Fitting a nanobody to a glutaredoxin domain protein

How do you grip a surface where oily side chains lie among charges of both signs? A binder has to cover the nonpolar parts without shutting a charged group away from water and leaving it with no partner. That is the problem posed by this site on a glutaredoxin domain-containing protein from Chloroflexota.

The target sequence is: MKVREKLVLYTHPNCDYSPMKKNELDNDGIDYDEIDLSLLPQYWVEIEKICKGGRITPILINLDGSPEIGYQGIGSDFS

The starting nanobody is: QVQLQESGGGLVQAGGSLRLSCAASGRTDSLLTMGWFRQAPGKEREFVAAVDLYLRSSYNADSVKGRFTISRDNAKNTVSLQMNSLKPEDTAVYYCAASTSIFYSEESFEYWGQGTQVTVSS

The predicted pose of the binder on its target:
């Protein structure tokens, strides 16, 4: 069952891996909603659920709700 | 902890319009998503529309795409469903729902209103 219409990418401007993940998705022609956590800090609560209390970016949420943490397994920690 | 109150239901002729509203009260700071579901007699409850409360993204079920518009009102934690070009098959109890997640599936919604009846006559 689909739980989102589009992929969701959580980013932060102080995260160097966030633009790298964006470029990967853009180059693959993948449509997604970006949530910039510096502009929409309300969404940190979702990240904390995924990261068991941690605050890591980027995070990609697939259409089935499964998370992909980091860019090639590497992210920035804002905890 | 969160209470949802629907309003705006009623009887309308086919081709007409209605606007539903839903106000969330209580501990609403953690809510991220609000939406509408509906249930016609003898049928399973089905998704109608949802909106992210802070992100501007929204989603409509295919059956109402182009006819229904969900929006976040100026008031925090209030959403509306504008229903145009109504058909008899839109007749149902419409439920407001709210979630602390970004997901639009029925099981992701933790809070539910009591429902408001919409009846579309031919």
């Amino acid at each position: 069952m689909k739980v989102r219409e589009k992929l969701v990418l959580y980013t932060h401007p102080n995260c160097d891996y966030s633009p790298m993940k964006k470029n990967e998705l853009d180059n693959d022609g993948i449509d997604y909603d970006e949530i910039d956590l510096s502009l929409l800090p309300q969404y940190w609560v979702e990240i904390e659920k995924i990261c068991k209390g941690g605050r890591i970016t980027p995070i990609l949420i697939n259409l089935d709700g499964s998370p992909e943490i980091g860019y090639q397994g590497i992210g920035s920690d804002f905890s | 902890q969160v209470q949802l109150q629907e309003s705006g239901g009623g009887l309308v002729q086919a081709g007409g319009s209605l606007r539903l509203s839903c106000a969330a009260s209580g501990r609403t700071d953690s809510l991220l998503t609000m939406g509408w579901f509906r249930q016609a007699p003898g049928k399973e409850r089905e998704f109608v529309a949802a909106v992210d409360l802070y992100l501007r993204s929204s989603y409509n079920a295919d059956s109402v795409k182009g006819r229904f518009t969900i929006s976040r009102d100026n008031a925090k934690n209030t959403v509306s469903l504008q229903m145009n070009s109504l058909k008899p098959e839109d007749t149902a109890v419409y439920y407001c729902a709210a979630s602390t997640s970004i997901f639009y599936s029925e099981e992701s919604f933790e809070y539910w209103g009591q429902g408001t009846q919409v009846t579309v006559s031919s």

Structures and outcomes here are all computed, so a prediction decides each comparison and no assay does. Residues are numbered sequentially along each chain, without an antibody numbering scheme. Every change is made in the binder, and each mutant is built on and compared with the best design so far, initially the starting nanobody.

Would dropping Ser57Glu mean missing a better binder? No, predicted binding is about the same, so Ser57 stays. This CDR2 serine only grazes target Asp33. Glutamate brings a like charge near that aspartate, which offers no attraction but apparently costs little.

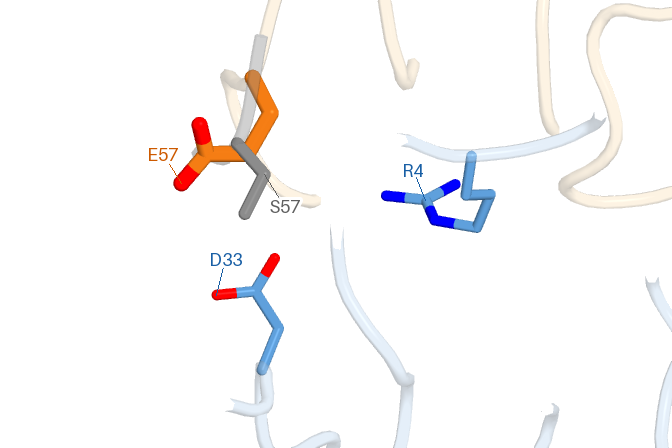
Ser57Glu with target Arg4 and Asp33, showing the old side chain in gray, the new one in orange and target residues in blue. Dashes in these pictures mark polar contacts in a single prediction; only those that persist from model to model count as bonds in the text.

What verdict describes the predicted effect of Thr100Leu/Ile102Gly? Decline, and a steep one. In CDR3, Thr100 hydrogen bonds to target Lys49, while Ile102 nestles against target Arg4, Val8, Tyr43 and Ile61. Leucine has no hydroxyl and glycine has no side chain, so either could be responsible. The mutant cannot be placed reliably on the target and is set aside.

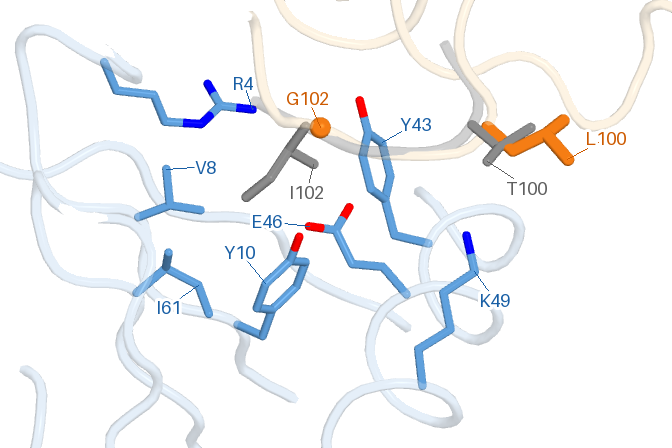
Thr100Leu/Ile102Gly with target residues including Arg4, Val8, Tyr43, Lys49 and Ile61.

Does Ser30Asp/Phe103Ile/Ser108Asn leave binding unchanged? No, predicted binding rises sharply, and this becomes the best design so far. In CDR3, Phe103 lay against target Val3, Arg4, Ile61 and Gly65, whereas the smaller isoleucine rests on Gly65. Asp30 in CDR1 now brushes target Val45, and position 108 has no lasting contact either way.

Elsewhere, binder Tyr104 loses a backbone hydrogen bond to target Val3, but binder Tyr59 gains contact with that valine. The binder's framework Lys65 forms a salt bridge with target Glu5, and its Ser101 hydrogen bonds to target Glu46. The binder seems to settle differently, though no single change can claim the credit.

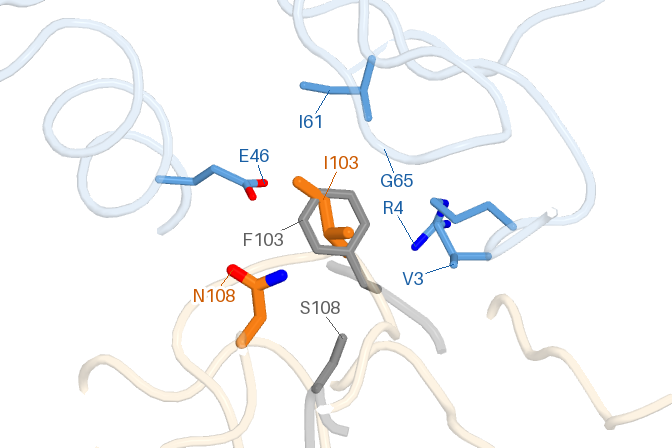
Phe103Ile and Ser108Asn with target Val3, Arg4, Glu46, Ile61 and Gly65.

With Asp52Tyr/Tyr59Asn, would the binder hold on more firmly? No, far less firmly in the prediction, so neither change is kept. In CDR2, Asp52 forms a salt bridge with target Arg4, and Tyr59 covers target Val3 and Glu5. The mutant gives up both a charge and a broad ring at these positions, and no dependable bound arrangement emerges to separate their effects.

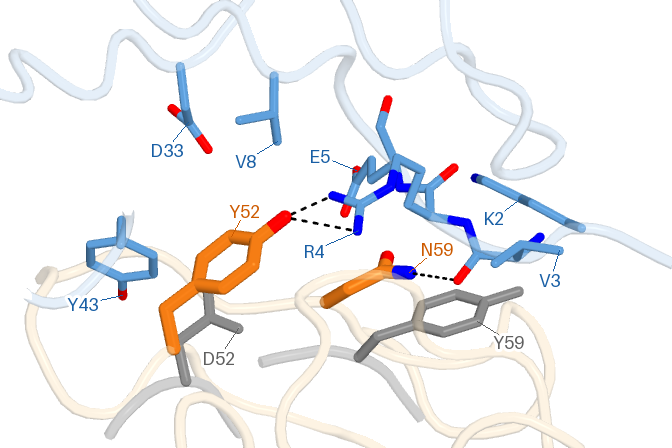
Asp52Tyr/Tyr59Asn with target residues including Val3, Arg4, Glu5 and Asp33.

Does Thr33Ser cost us anything? No, it gains predicted binding and joins the best design so far. Neither side chain at this CDR1 position touches the target consistently, so contacts do not explain the gain. Removing a methyl group might subtly affect how the loops sit, but that is a guess.

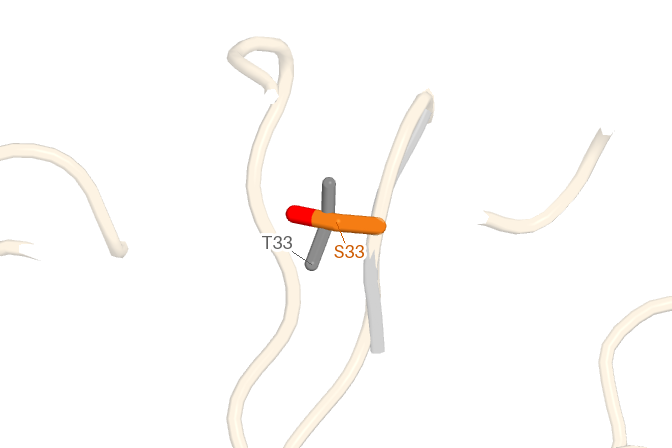
Thr33Ser, with no target residue close enough to draw.

Would we miss a better binder by passing over Thr100Ser/Ile103Phe? No, predicted binding falls heavily, and we leave it behind. Serine retains a hydroxyl that could meet target Lys49, while phenylalanine restores the original bulk where Ile103 now touches target Ile61 and Gly65. Both look modest, yet the mutant finds no convincing placement. The ring may suit the current design poorly, or threonine's branching may matter.

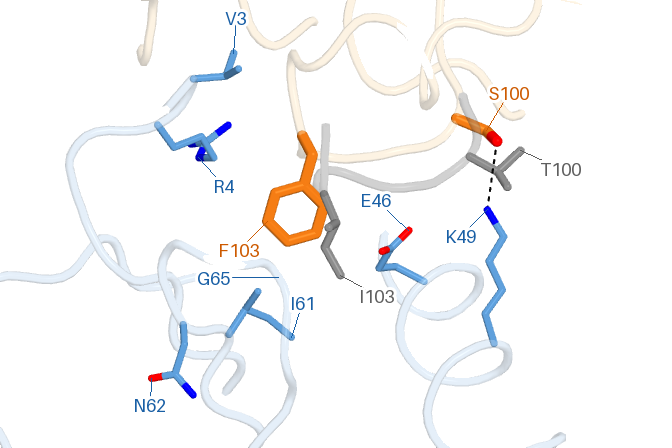
Thr100Ser/Ile103Phe with target residues including Lys49, Ile61 and Gly65.

What is the predicted effect of Tyr54Phe/Thr100Asp? Negligible, so the best design so far stands. Phe54 in CDR2 leans on target Gln42 and Tyr43 just as tyrosine did, suggesting that the hydroxyl is dispensable. Asp100 trades threonine's hydrogen bonds to target Lys49 for a salt bridge and also contacts target Val45. A short acid appears to be another workable partner for that lysine.

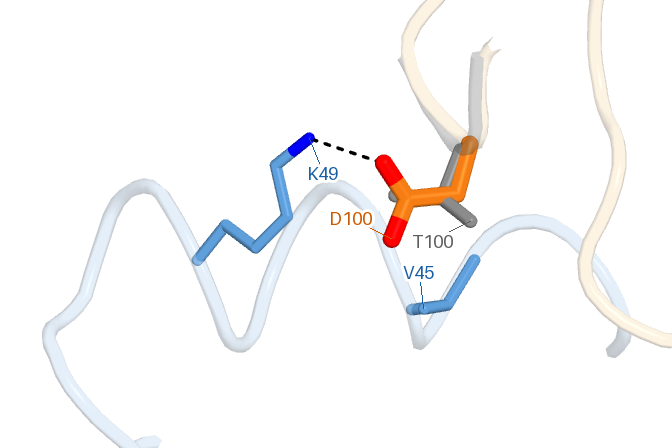
Thr100Asp with target Val45 and Lys49.

Is binding unchanged by Tyr54Pro/Leu55Met? Yes, the prediction is much the same, and we keep neither. Even proline maintains contact with target Gln42 and Tyr43, so position 54 seems not to need an aromatic ring. Next door, Leu55 touched target Ile35 and Tyr43, while methionine reaches Leu40 and Tyr43, exchanging one oily neighbor for another.

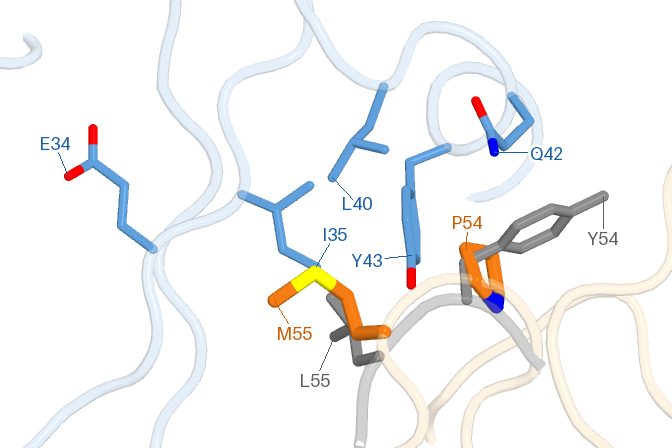
Tyr54Pro/Leu55Met with target residues including Ile35, Leu40, Gln42 and Tyr43.

Would Arg56Glu give a firmer hold? No, the modelled hold is about as firm as before, and Arg56 remains. Neither residue at this CDR2 position engages the target steadily, which probably explains why even a charge reversal passes unnoticed.

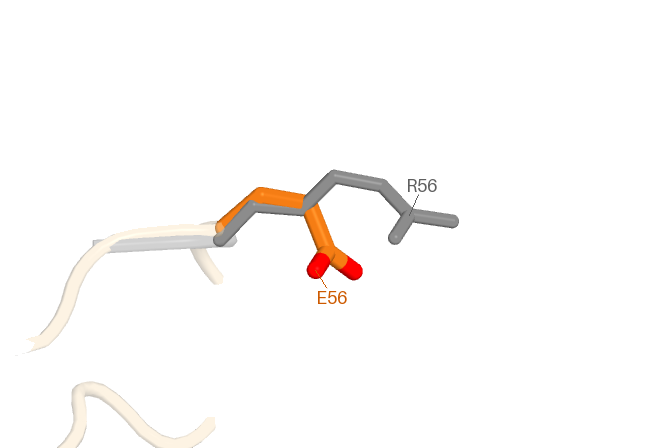
Arg56Glu, with no target residue near enough to show.

Is there a price for Tyr104Ile? Yes, a large loss of predicted binding, so Tyr104 stays. This CDR3 tyrosine both lies against target Arg4 and hydrogen bonds to it. Isoleucine has neither the flat face nor the hydroxyl, and touches target Val3 instead. Binder Tyr59 also slips off target Lys2 and Glu5. New contacts, from binder Tyr59 to target Arg4 and binder Phe47 to target Met1 and Val3, evidently fail to compensate.

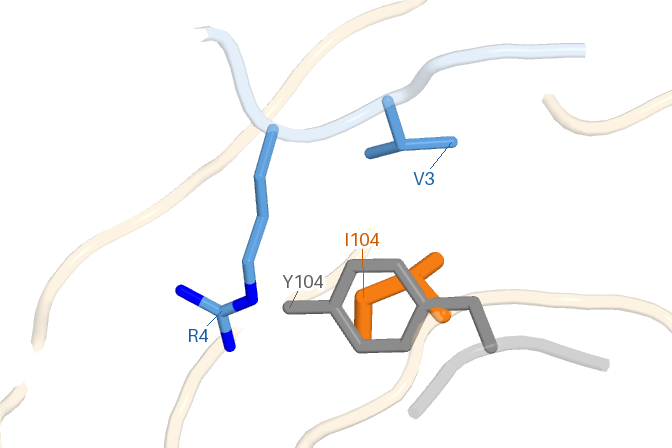
Tyr104Ile with target Val3 and Arg4.

If we skip Glu106Arg, do we miss a better binder? No, it is predicted to bind about equally well, and it is not adopted here. Although position 106 belongs to CDR3, neither charge finds a regular partner on the target.

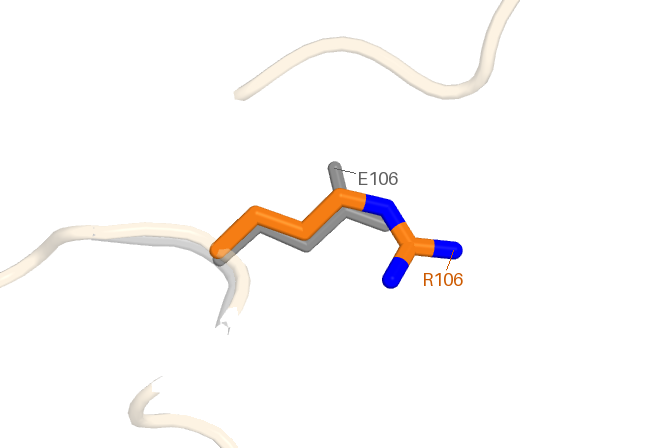
Glu106Arg, with no target residue within drawing range.

Which word sums up the prediction for Asp30Ser/Ile103Gly/Asn108Ser? Decline, by a wide margin, so the mutant is discarded. Positions 30 and 108 return to serine with their contacts unaltered. Gly103, however, gives up isoleucine's hold on target Ile61 and Gly65 and merely skims Val3 and Arg4. Binder Tyr59 again leaves target Lys2 and Glu5. The missing side chain is the likeliest cause, although the reversions may contribute.

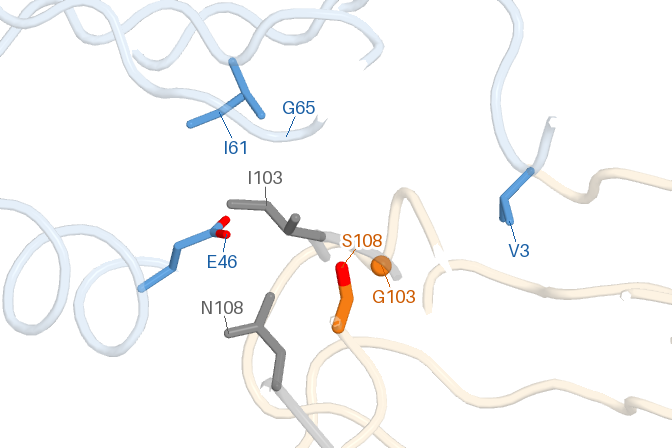
Ile103Gly and Asn108Ser with target Val3, Glu46, Ile61 and Gly65.

Does Leu32His/Thr100Glu leave binding where it was? No, predicted binding drops sharply, and neither change goes forward. Leu32 in CDR1 covers target Gln42, Tyr43 and Val45. Histidine adds a hydrogen bond to the Gln42 backbone but loses the valine. Glu100 only glances off target Val45, Glu46 and Lys49, and binder Glu110 pairs with the lysine instead. Since aspartate was tolerated at 100, glutamate may be too long, or the more polar residue at 32 may be at fault.

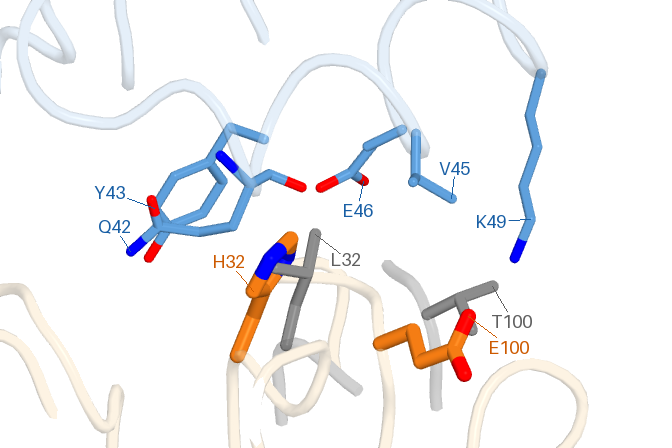
Leu32His/Thr100Glu with target Gln42, Tyr43, Val45, Glu46 and Lys49.

Would the binder grip more firmly with Leu55Ile/Glu106Arg? Yes, the predicted grip is firmer, and both changes enter the best design so far. Ile55 keeps leucine's contact with target Ile35 and lets go of Tyr43, while Arg106 remains unengaged. Glu106Arg alone made little difference, which points to Leu55Ile, at least in this pairing. The contacts offer no clear reason, though branching nearer the backbone may improve the fit.

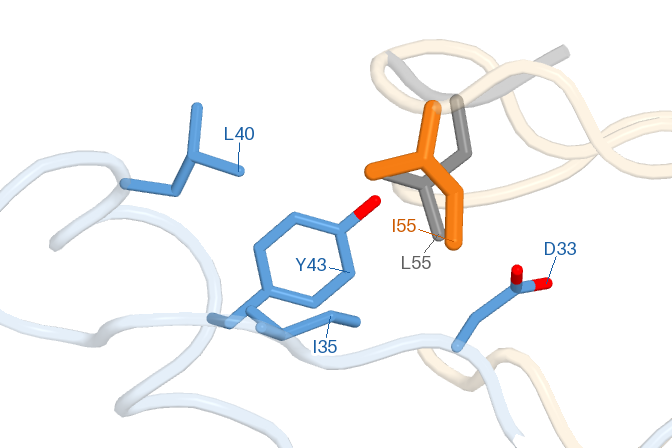
Leu55Ile with target Asp33, Ile35, Leu40 and Tyr43.

Do we give anything up with Asp52Ser? Yes, a great deal of predicted binding, so Asp52 is retained. The salt bridge to target Arg4 disappears, leaving serine in only faint contact with Arg4 and Tyr43. Binder Tyr59 also loses its hydrogen bond to the backbone of target Lys2. As a lone change, this is good evidence that the charge pair matters, and it fits the earlier decline with Asp52Tyr/Tyr59Asn.

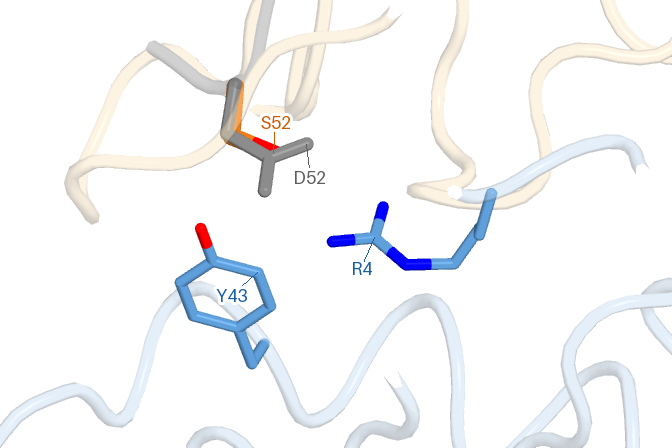
Asp52Ser with target Arg4 and Tyr43.

Would leaving out Leu32Tyr/Ile103Met mean overlooking a better binder? No, predicted binding is far weaker, so out it goes. Tyrosine puts a larger ring where leucine meets target Gln42, Tyr43 and Val45. Methionine puts a longer, floppier chain where isoleucine meets target Ile61 and Gly65. Either might spoil the fit, but the predicted complex is too uncertain to say which.

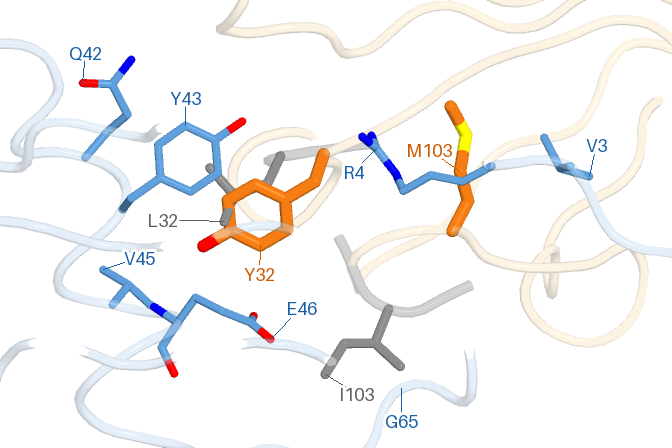
Leu32Tyr/Ile103Met with target residues including Gln42, Tyr43, Val45 and Gly65.

What verdict captures the predicted effect of Tyr59His? Negligible, and Tyr59 stays. Histidine preserves the hydrogen bond to the backbone of target Lys2 and the contacts along Lys2, Val3, Arg4 and Glu5. It adds a hydrogen bond to Glu5 without evident benefit. Either polar ring seems able to do this job.

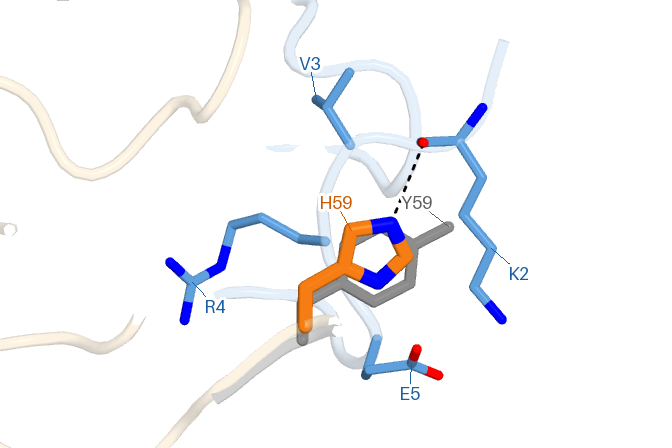
Tyr59His with target Lys2, Val3, Arg4 and Glu5.

The best design overall carries Ser30Asp/Thr33Ser/Leu55Ile/Phe103Ile/Glu106Arg/Ser108Asn. It is predicted to bind far better than the starting nanobody, and its interface is modelled with confidence.

Its sequence is: QVQLQESGGGLVQAGGSLRLSCAASGRTDDLLSMGWFRQAPGKEREFVAAVDLYIRSSYNADSVKGRFTISRDNAKNTVSLQMNSLKPEDTAVYYCAASTSIIYSRENFEYWGQGTQVTVSS

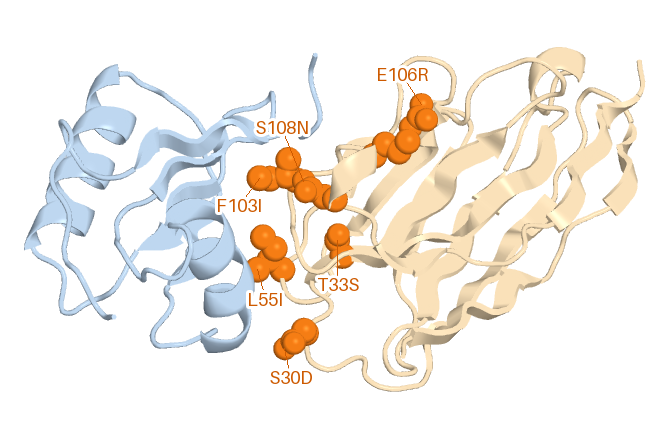
The whole final complex, with the target in pale blue, the binder in pale orange and side chains that differ from the start as orange spheres.

So what does this target want? The predictions most clearly favor surrounding its Arg4, with an acid at binder position 52 and a tyrosine at 104. They also favor a polar ring, tyrosine or histidine, at binder position 59, lying along target Lys2 to Glu5.

For the nonpolar patches, they favor branched aliphatic side chains: binder Ile55 against target Ile35, Ile102 against Val8, Tyr10 and Tyr43, Ile103 against Ile61 and Gly65, and Leu32 against Gln42, Tyr43 and Val45. Target Lys49 is served by threonine or aspartate at binder position 100. The evidence for 32, 100, 102 and 103 is less direct, because they were only changed alongside others. Binder positions 54, 56, 57 and 106 look tolerant, and serine is preferred to threonine at 33 for reasons unknown.

Above all, the predictions argue against removing the acid at 52 or the ring at 104. They also counsel caution with glycine at 102 or 103, larger residues at 32 or 103, and extra charges or hydrogen bonds gained at the expense of a snug fit.